Antibody Fv against the small ribosomal subunit protein uS17 from Bacteria: design notes

The target was uS17, a small protein that binds ribosomal RNA in the bacterial 30S subunit. The binder was an antibody Fv, a paired VH and VL. Both sequences are given here, and residues are numbered straight along each chain as shown, not by an antibody scheme.

Target (uS17): MPKRVLQGTVVSDKGDKTVVVKVERRFTHPLFKKTVRRTKNYHAHDEGNVFKVGDEVLIQESKPISKTKSWVVLEKSGQA

Starting design (VH, then VL): VH: QVQLLESGGGLVQPGGSLRLSCAASGFTISDYYMSWVRQAPGKGLEWVSGIDFLNGMTYYADSVKGRFTISRDNSKNTLYLQMNSLRAEDTAVYYCARNTKYSYSASLLLYWGQGTLVTVSS VL: QSVLTQPPSASGTPGQRVTISCSGSSSNIGIASVSWYQQLPGTAPKLLIYKNNERPSGVPDRFSGSKSGTSASLAISGLQSEDEADYYCSALDVSLGIAVFGGGTKLTVL

In silico complex, binder last:
């Protein structure tokens, strides 16, 4: 199946080699033509413990690393 | 000293198979994201395949998916690319490359080998 | 065609500043960091710039990178004859889930 890549913000870096990433999804409601926002938290692997709260990151779907962690942090998301 | 030494290239007919090897020294191969990148003669770089260090997830460009298999042998500190059902468009120099430490991003290829030539021709 | 678009060639004289452009999309350069590779004739590529504007050890500071929107640029100041090479941009593409490269730019030092 596709290995999805999502962009989100680190909201917790307290776990060893684990960050919690908040991902906001936006779409236009088909009836109301307004922006709708949904958020979800993902547990993502950070092998080097290098990502900190507030970092904008890309995460990729992986095989389960633990019961609650099935994503890896790829990199900080690029603003110039 | 980090070194990557590719081998196993050669001349093969369309539909044939080859296995490329990349012997690594100066680091433990299972600690890094490893990639194969190819370059057709006179052409640009194309990312081909990668294997991550956490749980051995493998990744493939669409052009090779289903035909190529990346693997590693940690006891030999060696990366492999098994290439099956070879086509003329697979003719290229194949490079083994290692990411920066802790990186899962396939675009951060810090160390490269010298490359090995694969020629697919009748 | 390459996913990222670069001019096929560029040129300059020694001491000049040259820039090489790289155009992508919101699924790659617009969201992911840009790397640049130098390939001298007959050699393997070498990482020149990563994380948009960072240099690995041993790369002189006359090489610099920048990114704006869905485009990136490599700048070479104080151009030298040994800078004659092919230059490739690269980034993760989030819709493909893999790295993509530009088509390369051949830099000639006149």

All structures here were computed, and every effect reported rests on how a structure prediction model rated the modelled interface, not on a measurement.

In the starting model, VH lay over one side of the site and VL over the other. In CDR-H2, Phe53 rested on target Glu47, Leu54 on target His45 and Ile65, Met57 on target Lys3, Ser62 and Lys63, and Tyr59 on target Lys3 and Gln60. The Asn55 side chain hydrogen-bonded to target Ser62 and to the backbone of target Lys63. In CDR-H3, Tyr102 covered target Glu47 and Gly48, Tyr104 sat on target Val72 and Leu74, and Ser105 hydrogen-bonded to target Glu75. On VL, Ile31 and Val94 filled a greasy patch around target Val5, Gln7 and Leu58, Ser33 bonded to target Glu75, and Lys67 reached the target's tail at Gly78 and Ala80. Each candidate below was compared with the template, meaning the best design up to that point.

The first candidate carried VH N55K, in CDR-H2. The N55K variant showed roughly unchanged predicted binding, and the template stayed as it was. Asn55 had made side-chain hydrogen bonds to target Ser62 and to the backbone of target Lys63. Lys55 gave up both and lay against target Ile65 instead. A likely reading is that the new contact made up for the lost bonds, while a second positive charge near target Lys63 offered no advantage.

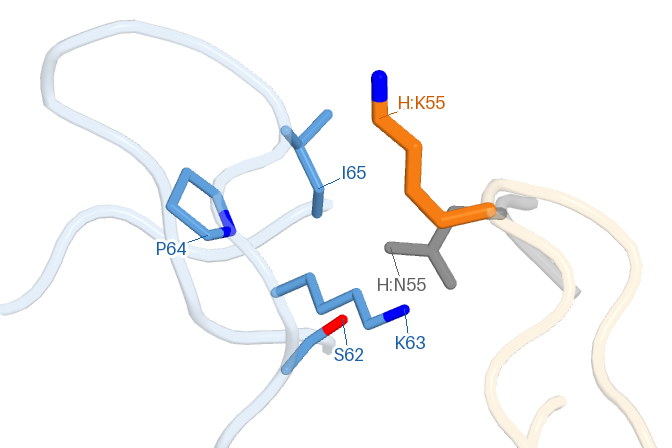
Close-up of VH N55K, with the old side chain gray, the new one orange, and target Ser62, Lys63, Pro64 and Ile65 in blue. These views use one predicted model apiece and draw its polar contacts as dashes; only those that persist from model to model count as bonds in the text.

Next came VL G30F, in CDR-L1. When introduced into this binder, G30F improved predicted binding to the target, and it was carried forward into the template. Gly30 had no side chain to offer and only grazed target Gly78. Phe30 covered target Gln79, and its backbone hydrogen-bonded to the same residue. The gain probably reflects size: a large aromatic ring supplied surface where there had been none.

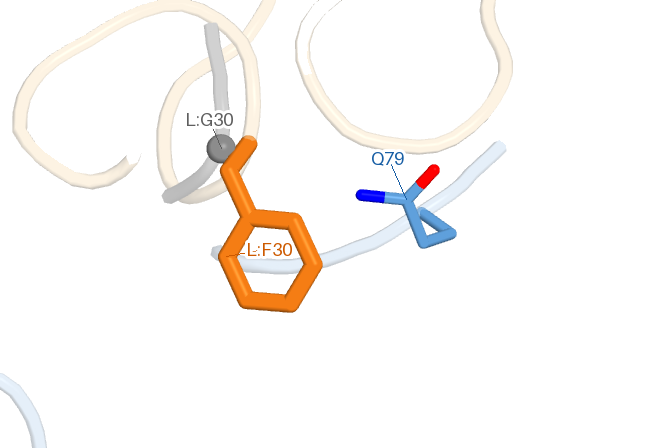
Close-up of VL G30F, with target Gln79 drawn.

The following candidate was VH Y102F, in CDR-H3. My guess, from the prediction, was that Y102F left binding about unchanged, so the template was kept. Tyr102 had rested on target Glu47 and Gly48, and Phe102 did the same. The two side chains differ only by a hydroxyl group, which suggests that the aromatic ring did most of the work here.

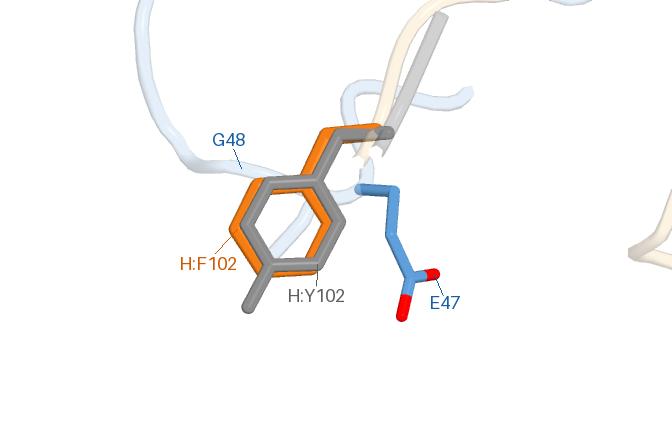
Close-up of VH Y102F, with target Glu47 and Gly48 drawn.

Two changes were then made together, VH N55G + Y102G. The N55G + Y102G variant showed poorer predicted binding, and the template was not altered. Gly55 lost the hydrogen bonds of Asn55 and made only slight contact with target Lys63, while Gly102 had no lasting contact in place of Tyr102's cover over target Glu47 and Gly48. Removing two side chains at once plausibly left the surface underfilled, but this candidate alone could not say which loss mattered more.

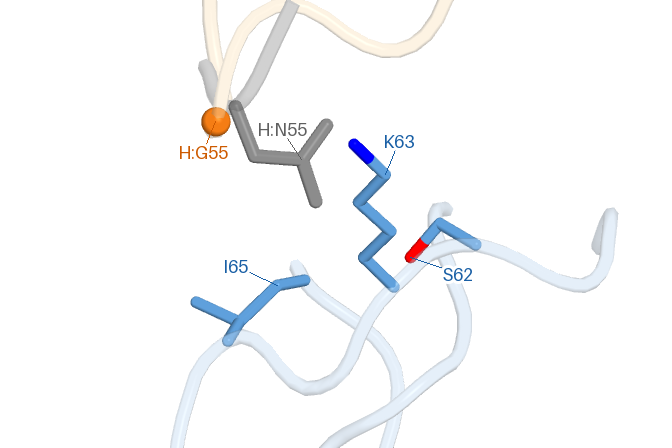
Close-up of VH N55G, with target Ser62, Lys63 and Ile65 drawn.

VH M57Q, in CDR-H2, was tried next. When introduced into this binder, M57Q had about no effect on predicted binding to the target, and the template stood. Met57 had lain across target Lys3, Ser62 and Lys63. Gln57 kept its contact with the two lysines, lost the one with Ser62, and gained a side-chain hydrogen bond to the backbone of target Lys63. This looks like an even trade of greasy contact for a polar one.

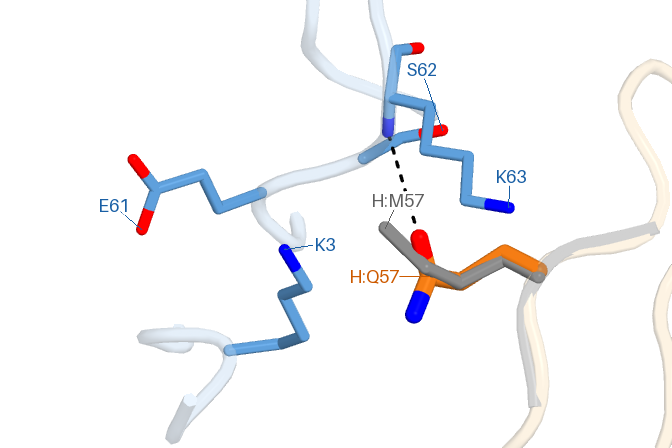
Close-up of VH M57Q, with target Lys3, Glu61, Ser62 and Lys63 drawn.

The next change was VL S33Q, in CDR-L1. My guess, from the prediction, was that S33Q strengthened binding, and the template took it on. Ser33 had held target Glu75 with both a backbone and a side-chain hydrogen bond. Gln33 kept the backbone bond but replaced the other with contact along the Glu75 side chain. The longer, uncharged polar side chain may simply have covered more of that residue.

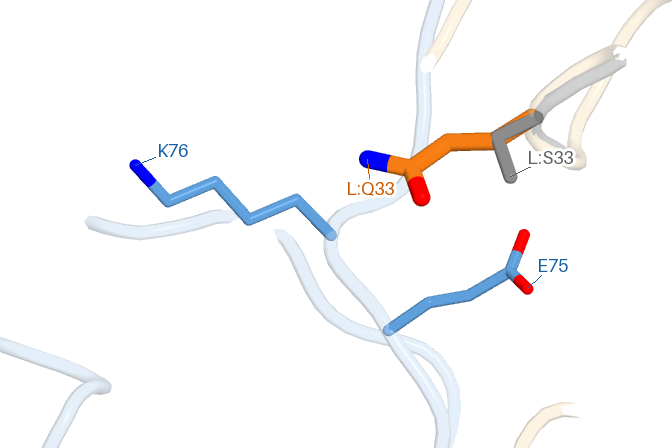
Close-up of VL S33Q, with target Glu75 and Lys76 drawn.

VH F53I, in CDR-H2, followed. The F53I variant showed about unchanged predicted binding, and the template was retained. Phe53 had rested on target Glu47, whereas the smaller Ile53 made no lasting contact with the target. The lost contact was apparently worth little, perhaps because a greasy ring gains little from a charged glutamate.

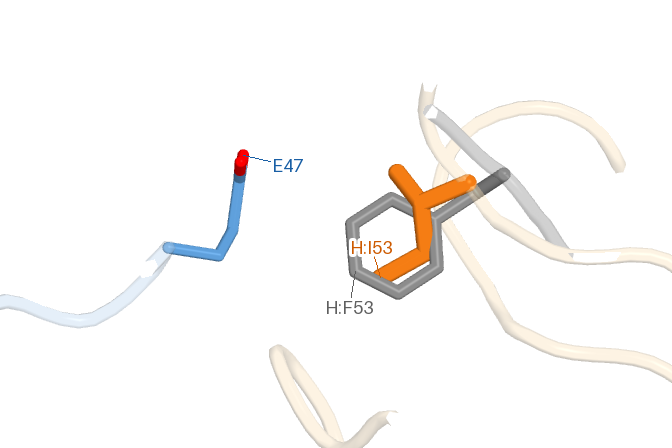
Close-up of VH F53I, with target Glu47 drawn.

VH Y102F was then tried again, this time on a template that held Phe30 and Gln33 in VL. When introduced into this binder, Y102F again had about no effect on predicted binding to the target, and nothing was carried forward. Phe102 covered target Glu47 and Gly48 just as Tyr102 had. The repeat fits the earlier inference that the ring matters more than the hydroxyl.

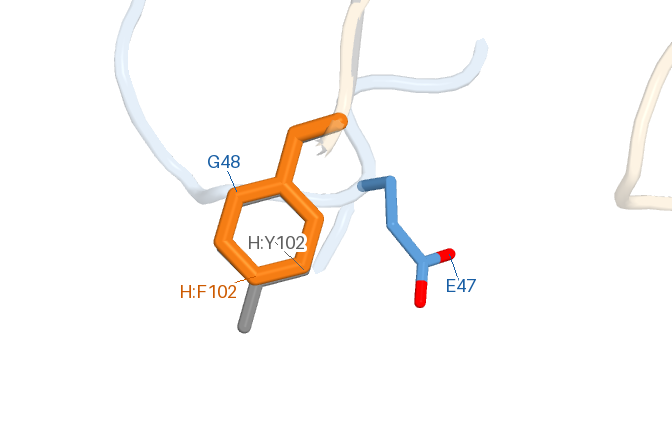
Close-up of VH Y102F on the later template, with target Glu47 and Gly48 drawn.

The next candidate was VH T58N, in CDR-H2. My guess, from the prediction, was that T58N left binding about unchanged, and the template remained. Thr58 had met the target through its backbone, with a hydrogen bond to target Lys3, and Asn58 kept that bond. Nearby, VH Asn55 picked up contact with target Lys63. A change of side chain would be expected to matter little where the backbone makes the contact.

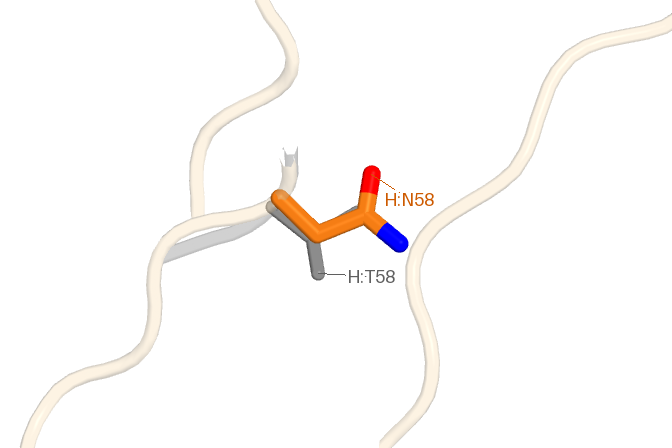
Close-up of VH T58N, with no target residue close enough to be drawn.

Two changes came together next, VH M57Q + A106S, in CDR-H2 and CDR-H3. The M57Q + A106S variant showed better predicted binding, and both changes entered the template. Gln57 again exchanged contact with target Ser62 for a side-chain hydrogen bond to the backbone of target Lys63, keeping its hold on target Lys3 and Lys63. Position 106 had no lasting target contact as either Ala or Ser. M57Q alone had made little difference on an earlier template, so the gain could have come from Ser106, from the pair, or from the altered VL. The contacts do not settle it.

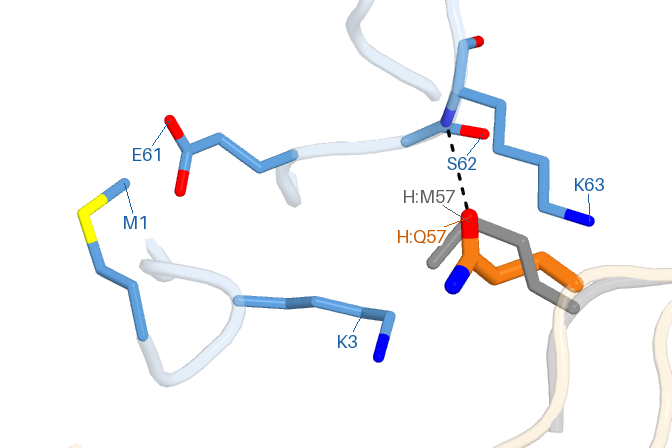
Close-up of VH M57Q, with target Met1, Lys3, Glu61, Ser62 and Lys63 drawn.

VH T58V was the next change. When introduced into this binder, T58V had about no effect on predicted binding to the target, and the template was left alone. This time the backbone hydrogen bond from position 58 to target Lys3 disappeared, and Val58 put nothing lasting in its place. That bond, then, was probably a minor contributor.

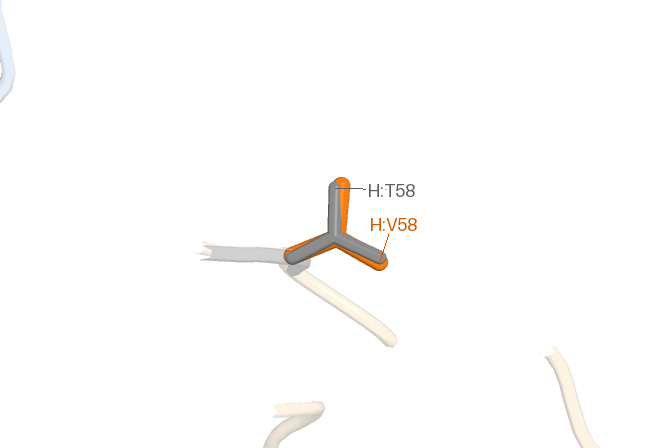
Close-up of VH T58V, with no target residue close enough to be drawn.

Position 55 was revisited with VH N55P. My guess, from the prediction, was that N55P strengthened binding, and Pro55 joined the template. The side-chain hydrogen bonds from Asn55 to target Ser62 and the backbone of target Lys63 were lost, and Pro55 lay against target Lys63 instead. A compact, nonpolar side chain may suit the carbon chain of that lysine, and unlike Lys55 it brought no extra positive charge.

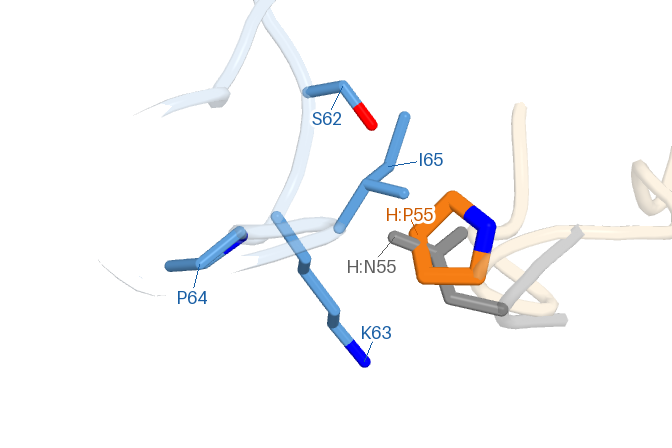
Close-up of VH N55P, with target Ser62, Lys63, Pro64 and Ile65 drawn.

VL Q33H then put a histidine in CDR-L1. The Q33H variant showed far poorer predicted binding, and the template kept Gln33. On contacts alone this was unexpected: His33 retained the backbone hydrogen bond to target Glu75 and the contact along its side chain, and added a side-chain hydrogen bond to the backbone of target Lys76. The listed contacts do not explain the drop.

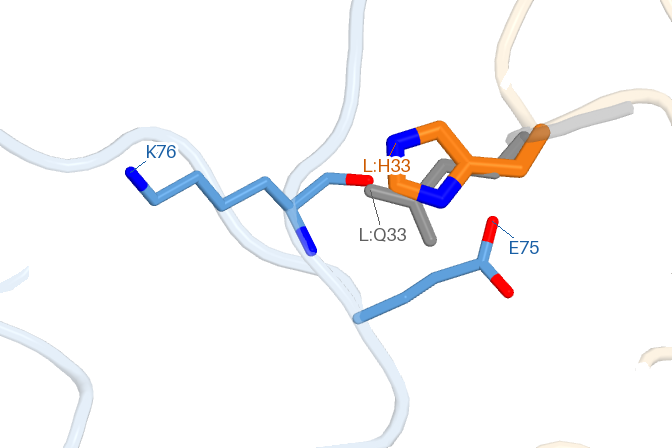
Close-up of VL Q33H, with target Glu75 and Lys76 drawn.

The same position was tested with VL Q33R. When introduced into this binder, Q33R had about no effect on predicted binding to the target, and the template was unchanged. Arg33 kept the backbone bond to target Glu75, but its side chain moved from Glu75 to target Lys76. VH Pro55 gained contact with target Ile65 and VL Leu92 with target Leu74, while the backbone bonds from VH Thr58 to target Lys3 and from VL Ile31 to target Ser77 were lost. Placing a positive charge beside a lysine may have offset the gains.

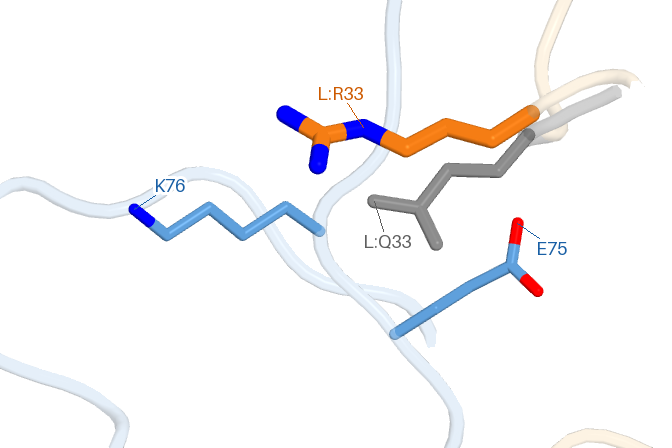
Close-up of VL Q33R, with target Glu75 and Lys76 drawn.

VH Y59Q, at the edge of CDR-H2, came next. My guess, from the prediction, was that Y59Q left binding about unchanged, so Tyr59 stayed in the template. Tyr59 had rested on target Lys3, and the smaller Gln59 only brushed target Lys3 and Gln60. The Thr58 backbone bond to target Lys3 and the contact of VH Tyr104 with target Leu74 also went. This edge of the interface seemed to carry little of the predicted binding.

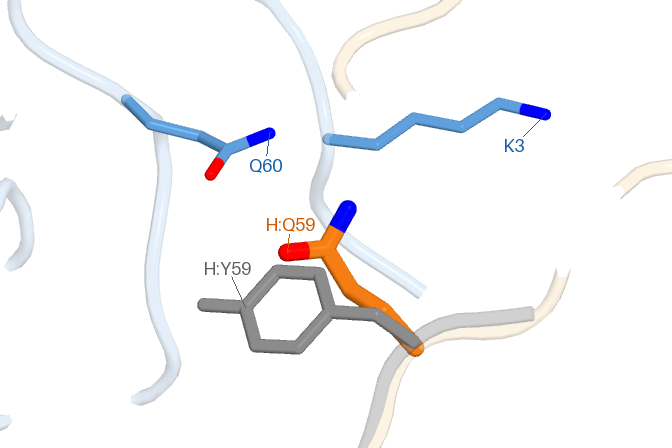
Close-up of VH Y59Q, with target Lys3 and Gln60 drawn.

VH Y102G was now made on its own. The Y102G variant showed far poorer predicted binding, and the template held. Gly102 left target Glu47 and Gly48 uncovered and had only a glancing touch on target Lys76. On VL, Phe30 and Gly69 lost their backbone bonds to target Gln79 and Lys67 lost its contact there, though Leu92 gained target Leu74. Without the aromatic side chain the binder probably sat differently, which would account for losses so far from the change.

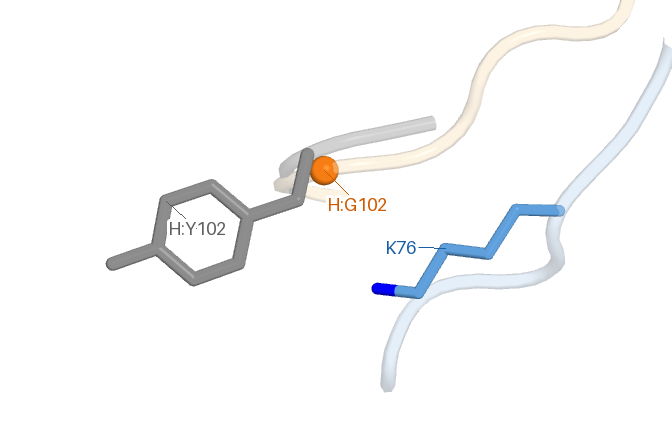
Close-up of VH Y102G, with the old binder laid onto the new pose and target Lys76 drawn.

The next candidate joined two changes, VH Q57L + VL Q33H. When introduced into this binder, Q57L + Q33H greatly impaired predicted binding to the target, and the template was kept. Gln57 had touched target Lys3 and Ser62 and hydrogen-bonded through its side chain to the backbones of target Glu61 and Lys63. Gln33 had held target Glu75. The model could not place the new binder dependably, so no contacts can be read for Leu57 or His33. Q33H alone had already been about as damaging, so the share owed to Leu57 is unknown.

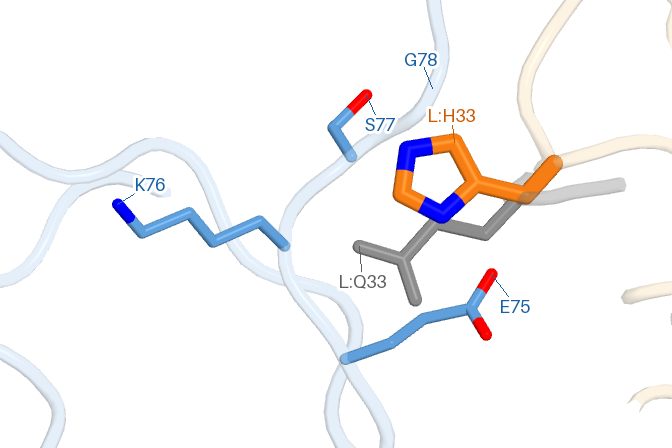
Close-up of VL Q33H, with target Glu75, Lys76, Ser77 and Gly78 drawn.

That was the last candidate. The best design was therefore the template with VH N55P, M57Q and A106S and VL G30F and S33Q, and it was predicted to bind far better than the starting design.

Final design (VH, then VL): VH: QVQLLESGGGLVQPGGSLRLSCAASGFTISDYYMSWVRQAPGKGLEWVSGIDFLPGQTYYADSVKGRFTISRDNSKNTLYLQMNSLRAEDTAVYYCARNTKYSYSSSLLLYWGQGTLVTVSS VL: QSVLTQPPSASGTPGQRVTISCSGSSSNIFIAQVSWYQQLPGTAPKLLIYKNNERPSGVPDRFSGSKSGTSASLAISGLQSEDEADYYCSALDVSLGIAVFGGGTKLTVL

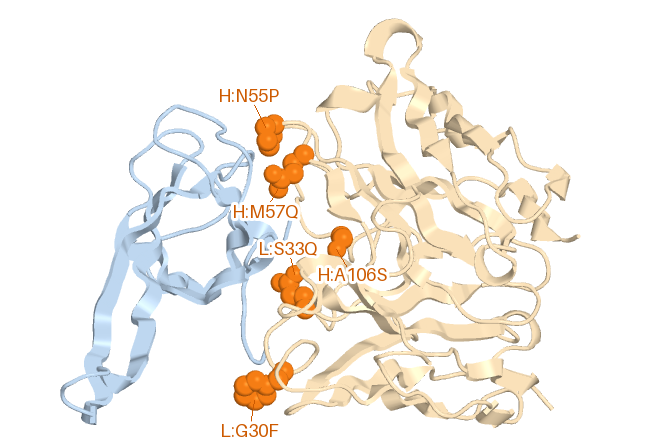
The whole final complex, target pale blue and binder pale orange, with the side chains that differ from the start shown as orange spheres.

Taken together, the predictions favor a binder that grips this target at a few points. The clearest is VH 102, which wants an aromatic side chain over target Glu47 and Gly48: Tyr and Phe served equally, and Gly was costly. At VL 30, a large aromatic side chain over target Gln79 was favored over Gly. At VL 33, beside target Glu75 and Lys76, Gln was the best side chain tried. Arg gained nothing over it, and His is one to avoid, though the reason is unclear.

At VH 55, compact, nonpolar Pro against target Lys63 was favored over Asn, even at the cost of two hydrogen bonds, while Lys brought no gain over Asn. At VH 57, Gln is a reasonable choice because it can reach the target's backbone around Lys63, but its benefit appeared only alongside A106S and remains unproven. VH 53, 58 and 59 tolerated the changes tried, so they offer room for other needs. VH Leu54, Tyr104 and Ser105 and VL Ile31 and Val94 kept their places in the final model but were never varied, so their importance is only suggested by their contacts. In general, the predictions favor filling the surface over counting hydrogen bonds, and they give no support for adding positive charge next to the target's lysines.